Researcher: The target is UPF0235 protein C4K48_09130, from a Thorarchaeota archaeon. The nanobody covers its N-terminal stretch, a strand and the C-terminal helix.

Target: MEAVDILIDMSEKSIWENERGTFIKVIVRPNSRSKEFVSEMTPEAVHLNLTGPAREGKANTELVKRMAKTLGVTTGTITMVAGHRSREKTLLVTDITREVVIQKLSEAI

Starting nanobody: QVQLQESGGGLVQAGGSLRLSCAASGSISSANVLGWYRQAPGKQREFVAISIGSFISYAGSVKGRFTISRDNAKNTVYLQMNSLEPEDTAVYYCNVRINKQSYWGQGTQVTVSA

Predicted starting complex, target first:
């Protein structure tokens, strides 16, 4: 009998969808020297590196721009719905599905 | 460089089951992403099941019916497909991503008849 690992879906806390669009829970690391935007995906959050400082909205602006590029959407489709002053943020992305978001993020890792 | 070969596709009646296999030519234990995708005629390729470390997700249309699994000793990824529906008809592709490089198999056809 072969040893096979069954992989259970543990993703609903970090990426979910409703009638408004797709929500992404992120944890950002500002002032990062890493050029890699998506550093990790966990059941609870998508971890992101930002190069800019965590002040004057610069990190938030960089986040939206880089997320839009990664997802292949315009910045206007992305709204920060929570966490404007926190490392833990929630983004709403309209006009793409949860499945497309997951696919695009996996391609950035 | 990793080569991937899918197998296990075929023709099946609605309600049936298939198990797809994806044999890798090298170790998959260090892979950042393991996934199954599918592409139906005239449609874009879409993910079916994906494993990114501890993040595991299924497309909504297959959740509860399909299960991704792996056997590291055999360097093989599986997709168990239960309760198949005609809309599951597609070419299924295995994907492995290691060190920023994506590797794809050539695909295996799954056809589900009413």
């Amino acid at each position: 009998m072969e040893a096979v690992d069954i992989l259970i879906d543990m993703s609903e806390k970090s990426i979910w969808e409703n009638e408004r669009g797709t929500f992404i829970k992120v944890i950002v690391r500002p002032n990062s020297r890493s050029k890699e935007f998506v550093s990790e995906m966990t059941p609870e959050a998508v971890h992101l590196n930002l190069t800019g400082p965590a002040r004057e909205g610069k990190a938030n602006t960089e986040l939206v721009k880089r997320m839009a590029k990664t997802l292949g959407v315009t910045t206007g489709t992305i709204t920060m719905v929570a966490g404007h002053r926190s490392r833990e943020k929630t983004l709403l992305v309209t006009d793409i599905t949860r499945e497309v978001v997951i696919q695009k993020l996996s391609e950035a890792i | 460089q990793v080569q991937l070969q899918e197998s296990g596709g075929g023709l099946v009646q609605a309600g049936g089951s298939l198990r797809l296999s994806c044999a890798a030519s090298g170790s998959i234990s260090s892979a950042n992403v393991l996934g199954w995708y599918r592409q139906a005629p005239g449609k874009q390729r879409e993910f079916v099941a994906i494993s990114i470390g501890s993040f595991i997700s299924y497309a909504g249309s297959v959740k509860g019916r399909f299960t991704i699994s792996r056997d590291n000793a055999k360097n093989t990824v599986y997709l168990q497909m239960n309760s198949l529906e005609p809309e599951d008809t597609a070419v299924y592709y295995c994907n492995v991503r290691i060190n920023k490089q994506s590797y794809w198999g050539q695909g295996t056809q799954v056809t589900v008849s009413a």

Modeller: All structures and binding outcomes here are computed, not measured. Numbering is sequential along each chain, not by an antibody scheme. Mutations are always in the binder, and the partners they touch are in the target.

Researcher: In CDR2, Ser54 rests on Pro43, and Phe55 sits among Ser11, Ile15, Met41, Thr42 and Ile102. Do Ser54 to Gly and Phe55 to Trp undermine the starting design?

Modeller: Yes, predicted binding falls sharply. Trp55 lies against Ile8 and Pro43 instead, and binder Tyr58 loses its hydrogen bonds. A flexible glycine beside a bigger ring may unsettle the loop.

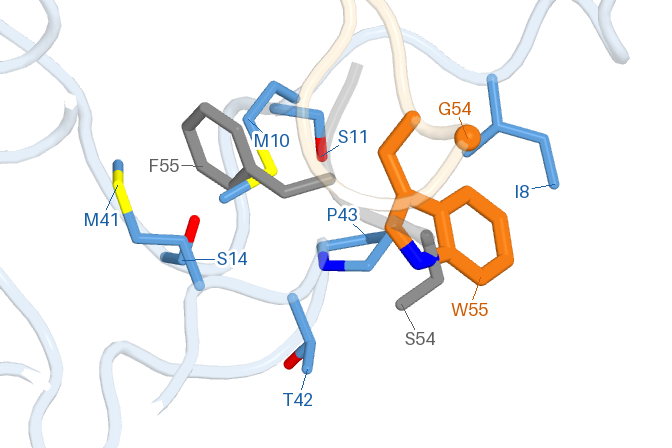
Phe55 to Trp and Ser54 to Gly near Ile8 and Pro43, with old side chains gray, new ones orange and target residues blue. In every panel, a dashed line is a polar contact in that particular model; the text counts only contacts that most of the models share.

Researcher: Ile52 touches Met41 and Ser106, and Lys100 in CDR3 touches Ala108 and Ile109. Would you keep a mutant with Ile52 to Leu, Phe55 to Gln and Lys100 to Phe?

Modeller: Drop it; predicted binding suffers badly, and no reliable complex emerges. Polar glutamine may poorly replace a ring among largely nonpolar partners.

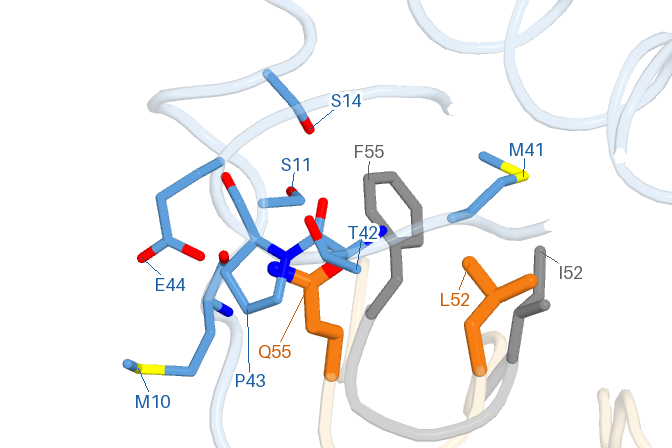
Phe55 to Gln and Ile52 to Leu, overlaid on the earlier pose near Met41 and Thr42.

Researcher: Ser57 hydrogen-bonds to Ser11 and Arg98, Tyr58 to Leu7 and Asp9, and Ala59 grazes Glu99. Predict the consequence of Ser57 to Asn, Tyr58 to Arg and Ala59 to Arg.

Modeller: Probably far weaker engagement. The binder has no dependable placement. Despite the acidic partners, the long arginines may crowd this stretch.

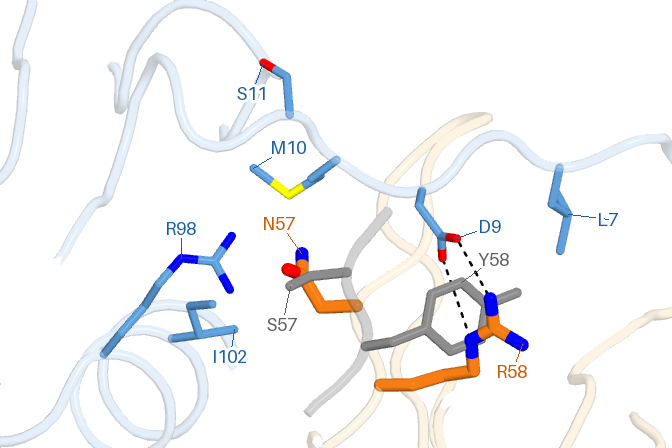
Ser57 to Asn and Tyr58 to Arg near Asp9, Ser11 and Arg98.

Researcher: Val33 in CDR1 lies against Ser106. Does Val33 to Arg strengthen the hold, together with Ser57 to Ala at the Ser11 and Arg98 contact?

Modeller: Yes, predicted binding strengthens, making this the current lead. Arg33 hydrogen-bonds to the Ser106 backbone, and Ala57 trades hydrogen bonds for packing on Ile102. Arginine's reach or alanine's nonpolar fit could outweigh the backbone bonds that CDR3 loses.

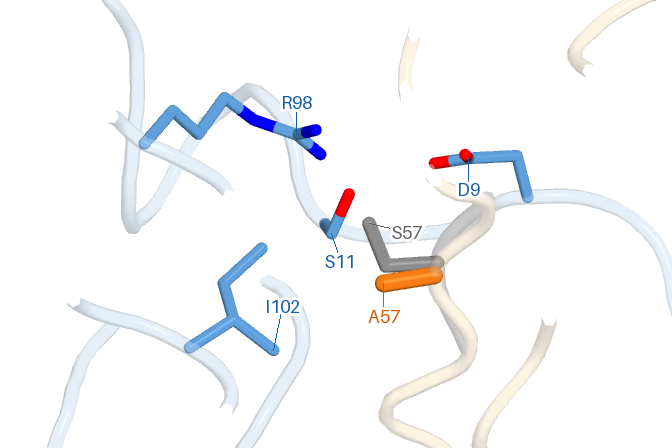
Ser57 to Ala beside Ser11, Arg98 and Ile102.

Researcher: Ile50 skims Ser106, while Phe55 and Ala57 both touch Ile102. What would you expect from Ile50 to Thr, Phe55 to Leu and Ala57 to Leu?

Modeller: Much weaker binding, likely. The docking becomes uncertain. Leucine may be too bulky at 57 or lack the flat surface needed at 55.

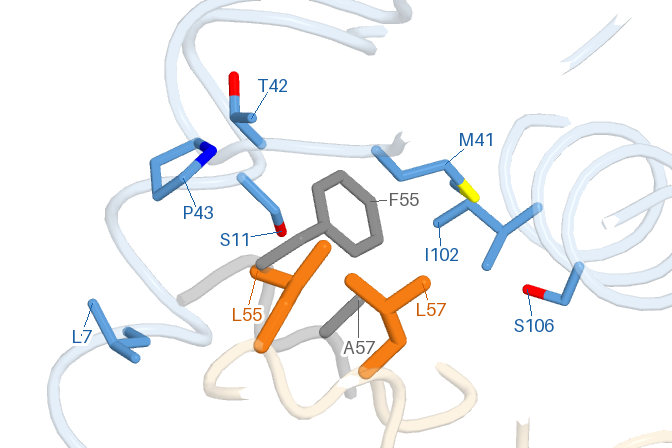
Phe55 to Leu and Ala57 to Leu near Met41 and Ile102.

Researcher: Ile52 now touches Ser106 and Ile109, Phe55 fills its usual site, and Lys100 forms a salt bridge with Glu36. Do Ile52 to Val, Phe55 to Tyr and Lys100 to Glu undermine the current lead?

Modeller: Yes, severely, in a prediction that gives no credible pose. Glu100 could repel Glu36, though the shorter valine or tyrosine's hydroxyl might also hurt.

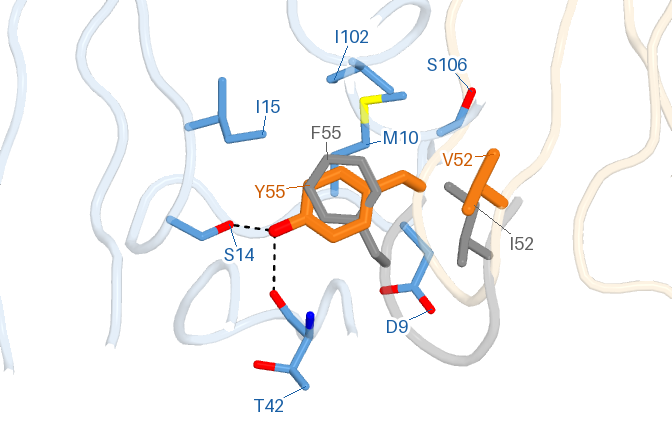
Phe55 to Tyr and Ile52 to Val near Ile15, Ile102 and Ser106.

Researcher: Ser54 touches Pro43, Ile56 lies along Leu7, Ile8 and Asp9, and Tyr58 bonds to Leu7 and Asp9. Keep or drop Ser54 to Asp, Ile56 to Val and Tyr58 to His?

Modeller: Keep them; predicted binding improves, and this becomes the current lead. Asp54 and Val56 retain the packing partners, although a backbone bond to Met10 goes. His58 keeps its backbone bond to Asp9 and adds a side-chain one. Histidine plausibly suits that acid, but its contribution isn't isolated.

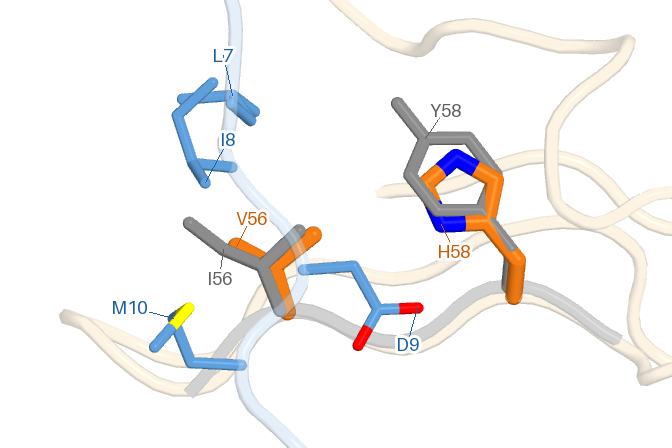
Ile56 to Val and Tyr58 to His along Leu7, Ile8 and Asp9.

Researcher: Predict the consequence of Asp54 to Ala at Pro43, with Val56 to Ile along Leu7 to Asp9.

Modeller: Probably no change in engagement, so the current lead stays. Both keep their partners, and Ile56 adds a backbone bond to Ser11. The charge at 54 seems dispensable, and either branched residue appears to fit at 56.

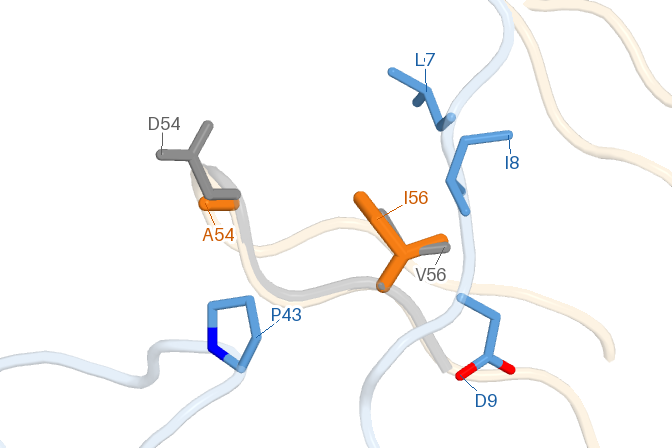
Val56 to Ile and Asp54 to Ala near Ile8 and Pro43.

Researcher: Phe55 still lies between Met41 and Ile102, and Arg97 hydrogen-bonds to the Ile109 backbone. Do Phe55 to Lys and Arg97 to Phe strengthen the hold?

Modeller: No, predicted binding gets far weaker, with no trustworthy arrangement. Burying lysine's charge could be costly, and phenylalanine cannot supply arginine's side-chain hydrogen bond.

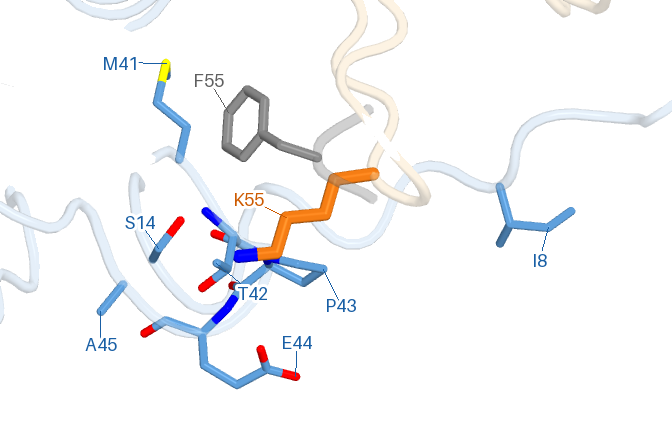
Phe55 to Lys, superimposed on the earlier pose near Met41, Thr42 and Pro43.

Researcher: Asp54 touches Pro43, Val56 the N-terminal stretch and Ala57 Ile102. What would you expect from Asp54 to Ser, Val56 to Ile and Ala57 to Ser?

Modeller: Weaker binding, likely. Ser57 regains its bonds to Ser11 and Arg98, but Ser54 makes only glancing contact and binder Ile52 leaves Ile109. Since Ile56 was tolerated alongside Ala54, suspicion falls on the serines. Extra hydrogen bonds need not repay the cost of shedding water.

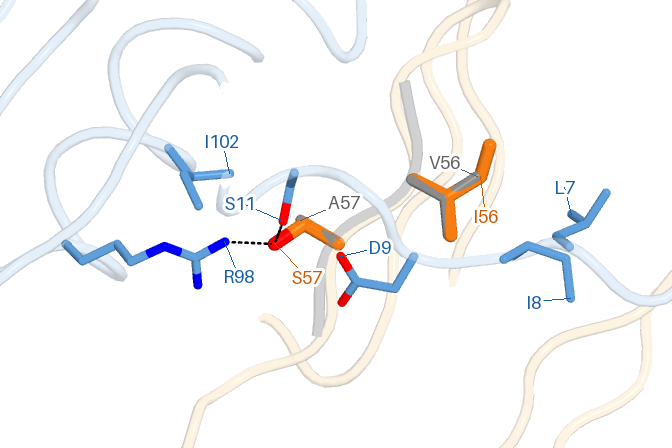
Val56 to Ile and Ala57 to Ser near Asp9, Ser11 and Arg98.

Researcher: Leu34 and Ser51 both just brush Leu7. Do Leu34 to Phe and Ser51 to Ala undermine the current lead?

Modeller: No, the mutant keeps pace in prediction, without replacing it. Phe34 packs against Leu7 while Ala51 stays marginal, so added contact here apparently buys little.

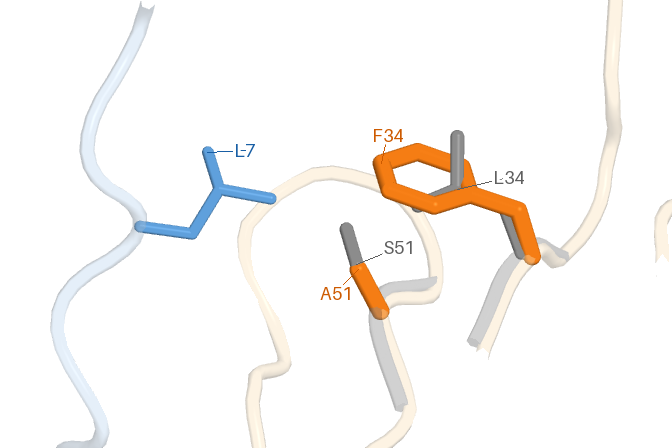
Leu34 to Phe and Ser51 to Ala beside Leu7.

Researcher: Ala59 hardly reaches Glu99, and the binder's Ser102 has no stable partner. Keep or drop Ala59 to Val with Ser102 to Asp?

Modeller: Keep them; predicted binding improves, giving a new current lead. Val59 packs against Glu99, perhaps filling a small gap. Asp102 also lacks a stable partner, so contacts cannot explain any share it has.

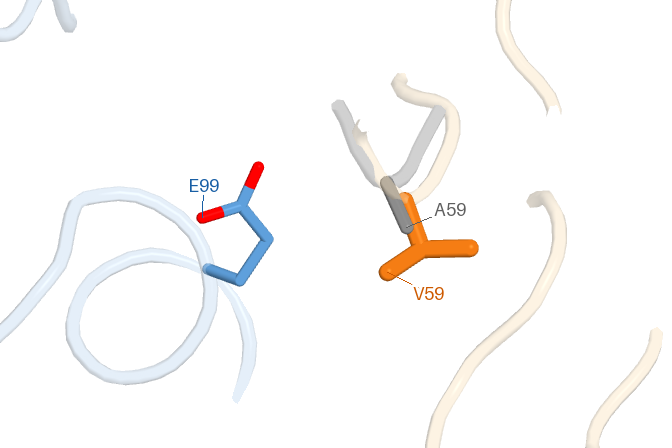
Ala59 to Val beside Glu99.

Researcher: Phe55 and Ala57 still share the target's Ile102. Predict the consequence of Phe55 to Ile and Ala57 to Leu.

Modeller: Probably much weaker engagement, with no well-defined complex. As with the earlier leucine pair, hydrophobicity alone seems insufficient, and shape may matter at either position.

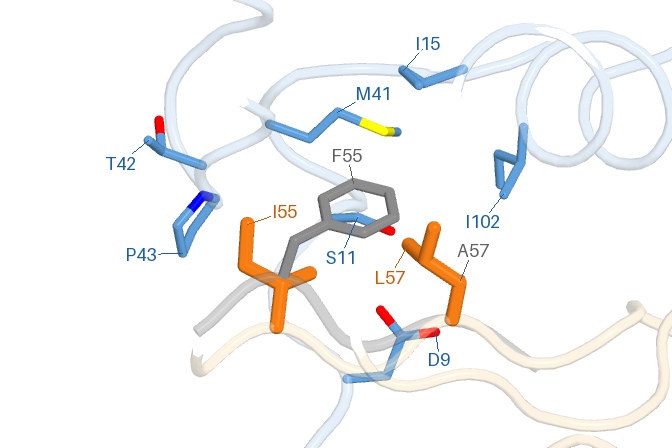
Phe55 to Ile and Ala57 to Leu near Ile15, Met41 and Ile102.

Researcher: Ile52 touches Met41, Ser106 and Ile109, and Val56 lines Leu7 to Asp9. Do Ile52 to Val and Val56 to Asp strengthen the hold?

Modeller: No, predicted binding drops steeply. The binder shifts, Val52 misses Ile109, Asp56 leaves the N-terminal stretch, and His58 loses its backbone bond to Asp9. An acid probably sits badly beside nonpolar residues and Asp9, though Val52 has now appeared in two much weaker mutants.

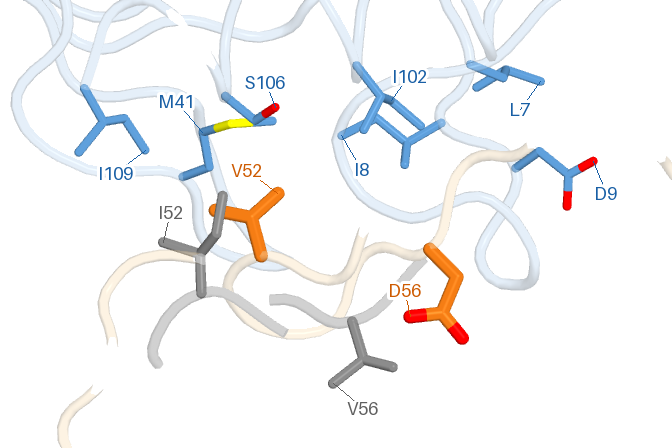
Ile52 to Val and Val56 to Asp near Leu7, Asp9 and Ile109.

Researcher: Asn32 grazes Ile109, and Phe55 retains its original partners. What would you expect from Asn32 to Asp and Phe55 to Trp?

Modeller: Roughly unchanged binding is expected, so the current lead stands. Asp32 stays peripheral. Trp55 loses Ile15 but keeps the other partners and hydrogen-bonds to Ser14. Tryptophan can evidently fit, so its earlier setback may reflect Gly54 or the different surrounding sequence.

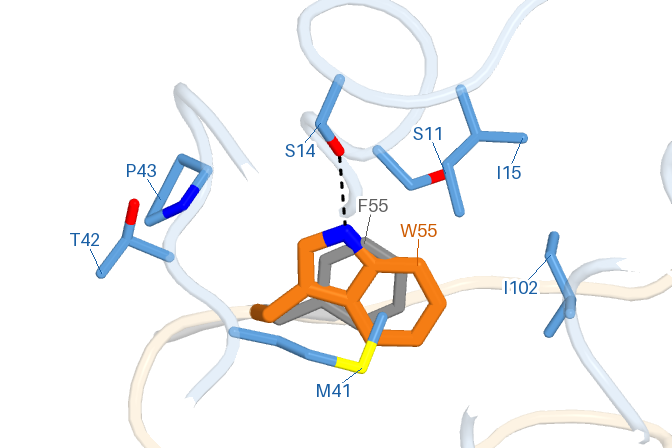
Phe55 to Trp among Ser14, Met41, Thr42 and Ile102.

Researcher: Do Phe55 to Ser and Ala57 to Val, both at the target's Ile102, undermine the current lead?

Modeller: Yes, predicted binding is far weaker and the pose is unresolved. Serine probably leaves the ring's space empty, and valine may crowd position 57.

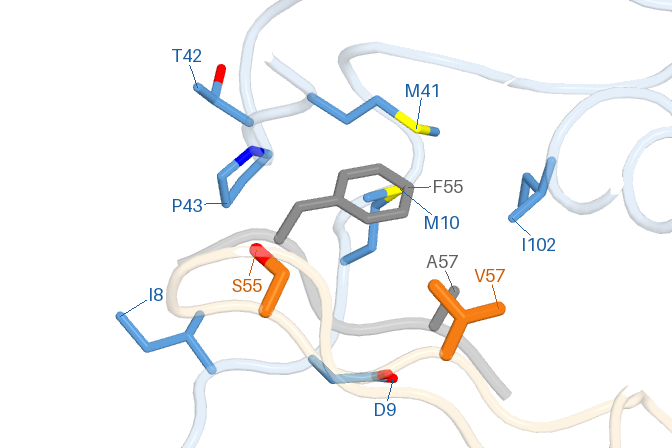
Phe55 to Ser and Ala57 to Val near Met41, Thr42 and Ile102.

Researcher: Which design comes out best overall?

Modeller: The one carrying Val33 to Arg, Ser54 to Asp, Ile56 to Val, Ser57 to Ala, Tyr58 to His, Ala59 to Val and Ser102 to Asp. Its interface is confidently modelled, and it is predicted to bind far better than the start.

Final nanobody: QVQLQESGGGLVQAGGSLRLSCAASGSISSANRLGWYRQAPGKQREFVAISIGDFVAHVGSVKGRFTISRDNAKNTVYLQMNSLEPEDTAVYYCNVRINKQDYWGQGTQVTVSA

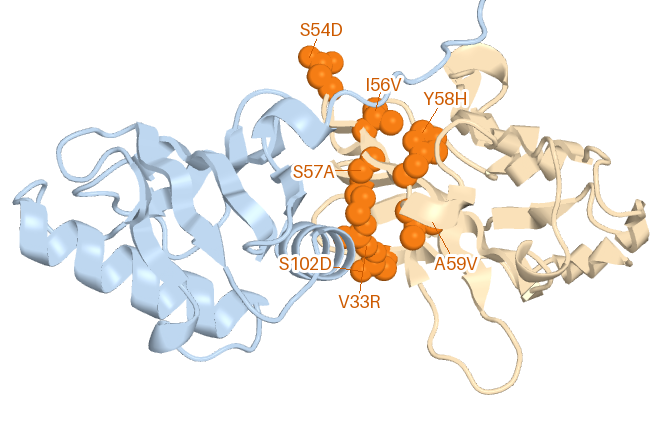
The final complex, with the target pale blue, the binder pale orange and side chains that differ from the start as orange spheres.

Researcher: What does this target want from a binder?

Modeller: The predictions favor a closely fitted CDR2, though mutations always came in groups, so individual preferences are inferences. At binder position 55 they favor phenylalanine against Ile15, Met41 and Ile102, with tryptophan tolerated in one setting. Around it they favor isoleucine at 52, valine or isoleucine at 56, a small alanine at 57, histidine at 58 facing Asp9, and valine at 59 against Glu99.

Beyond CDR2, the favored design has Arg33 and Arg97 bonding to the target's C-terminal backbone and Lys100 pairing with Glu36. Its framework contributes too: Phe47 packs on the helix, while Ile68 and Arg70 pair with the backbone of Leu7 and Asp5. The predictions argue against nonaromatic residues at 55, bulk at 57, glycine at 54, arginines at 58 and 59, and acids at 56 or 100.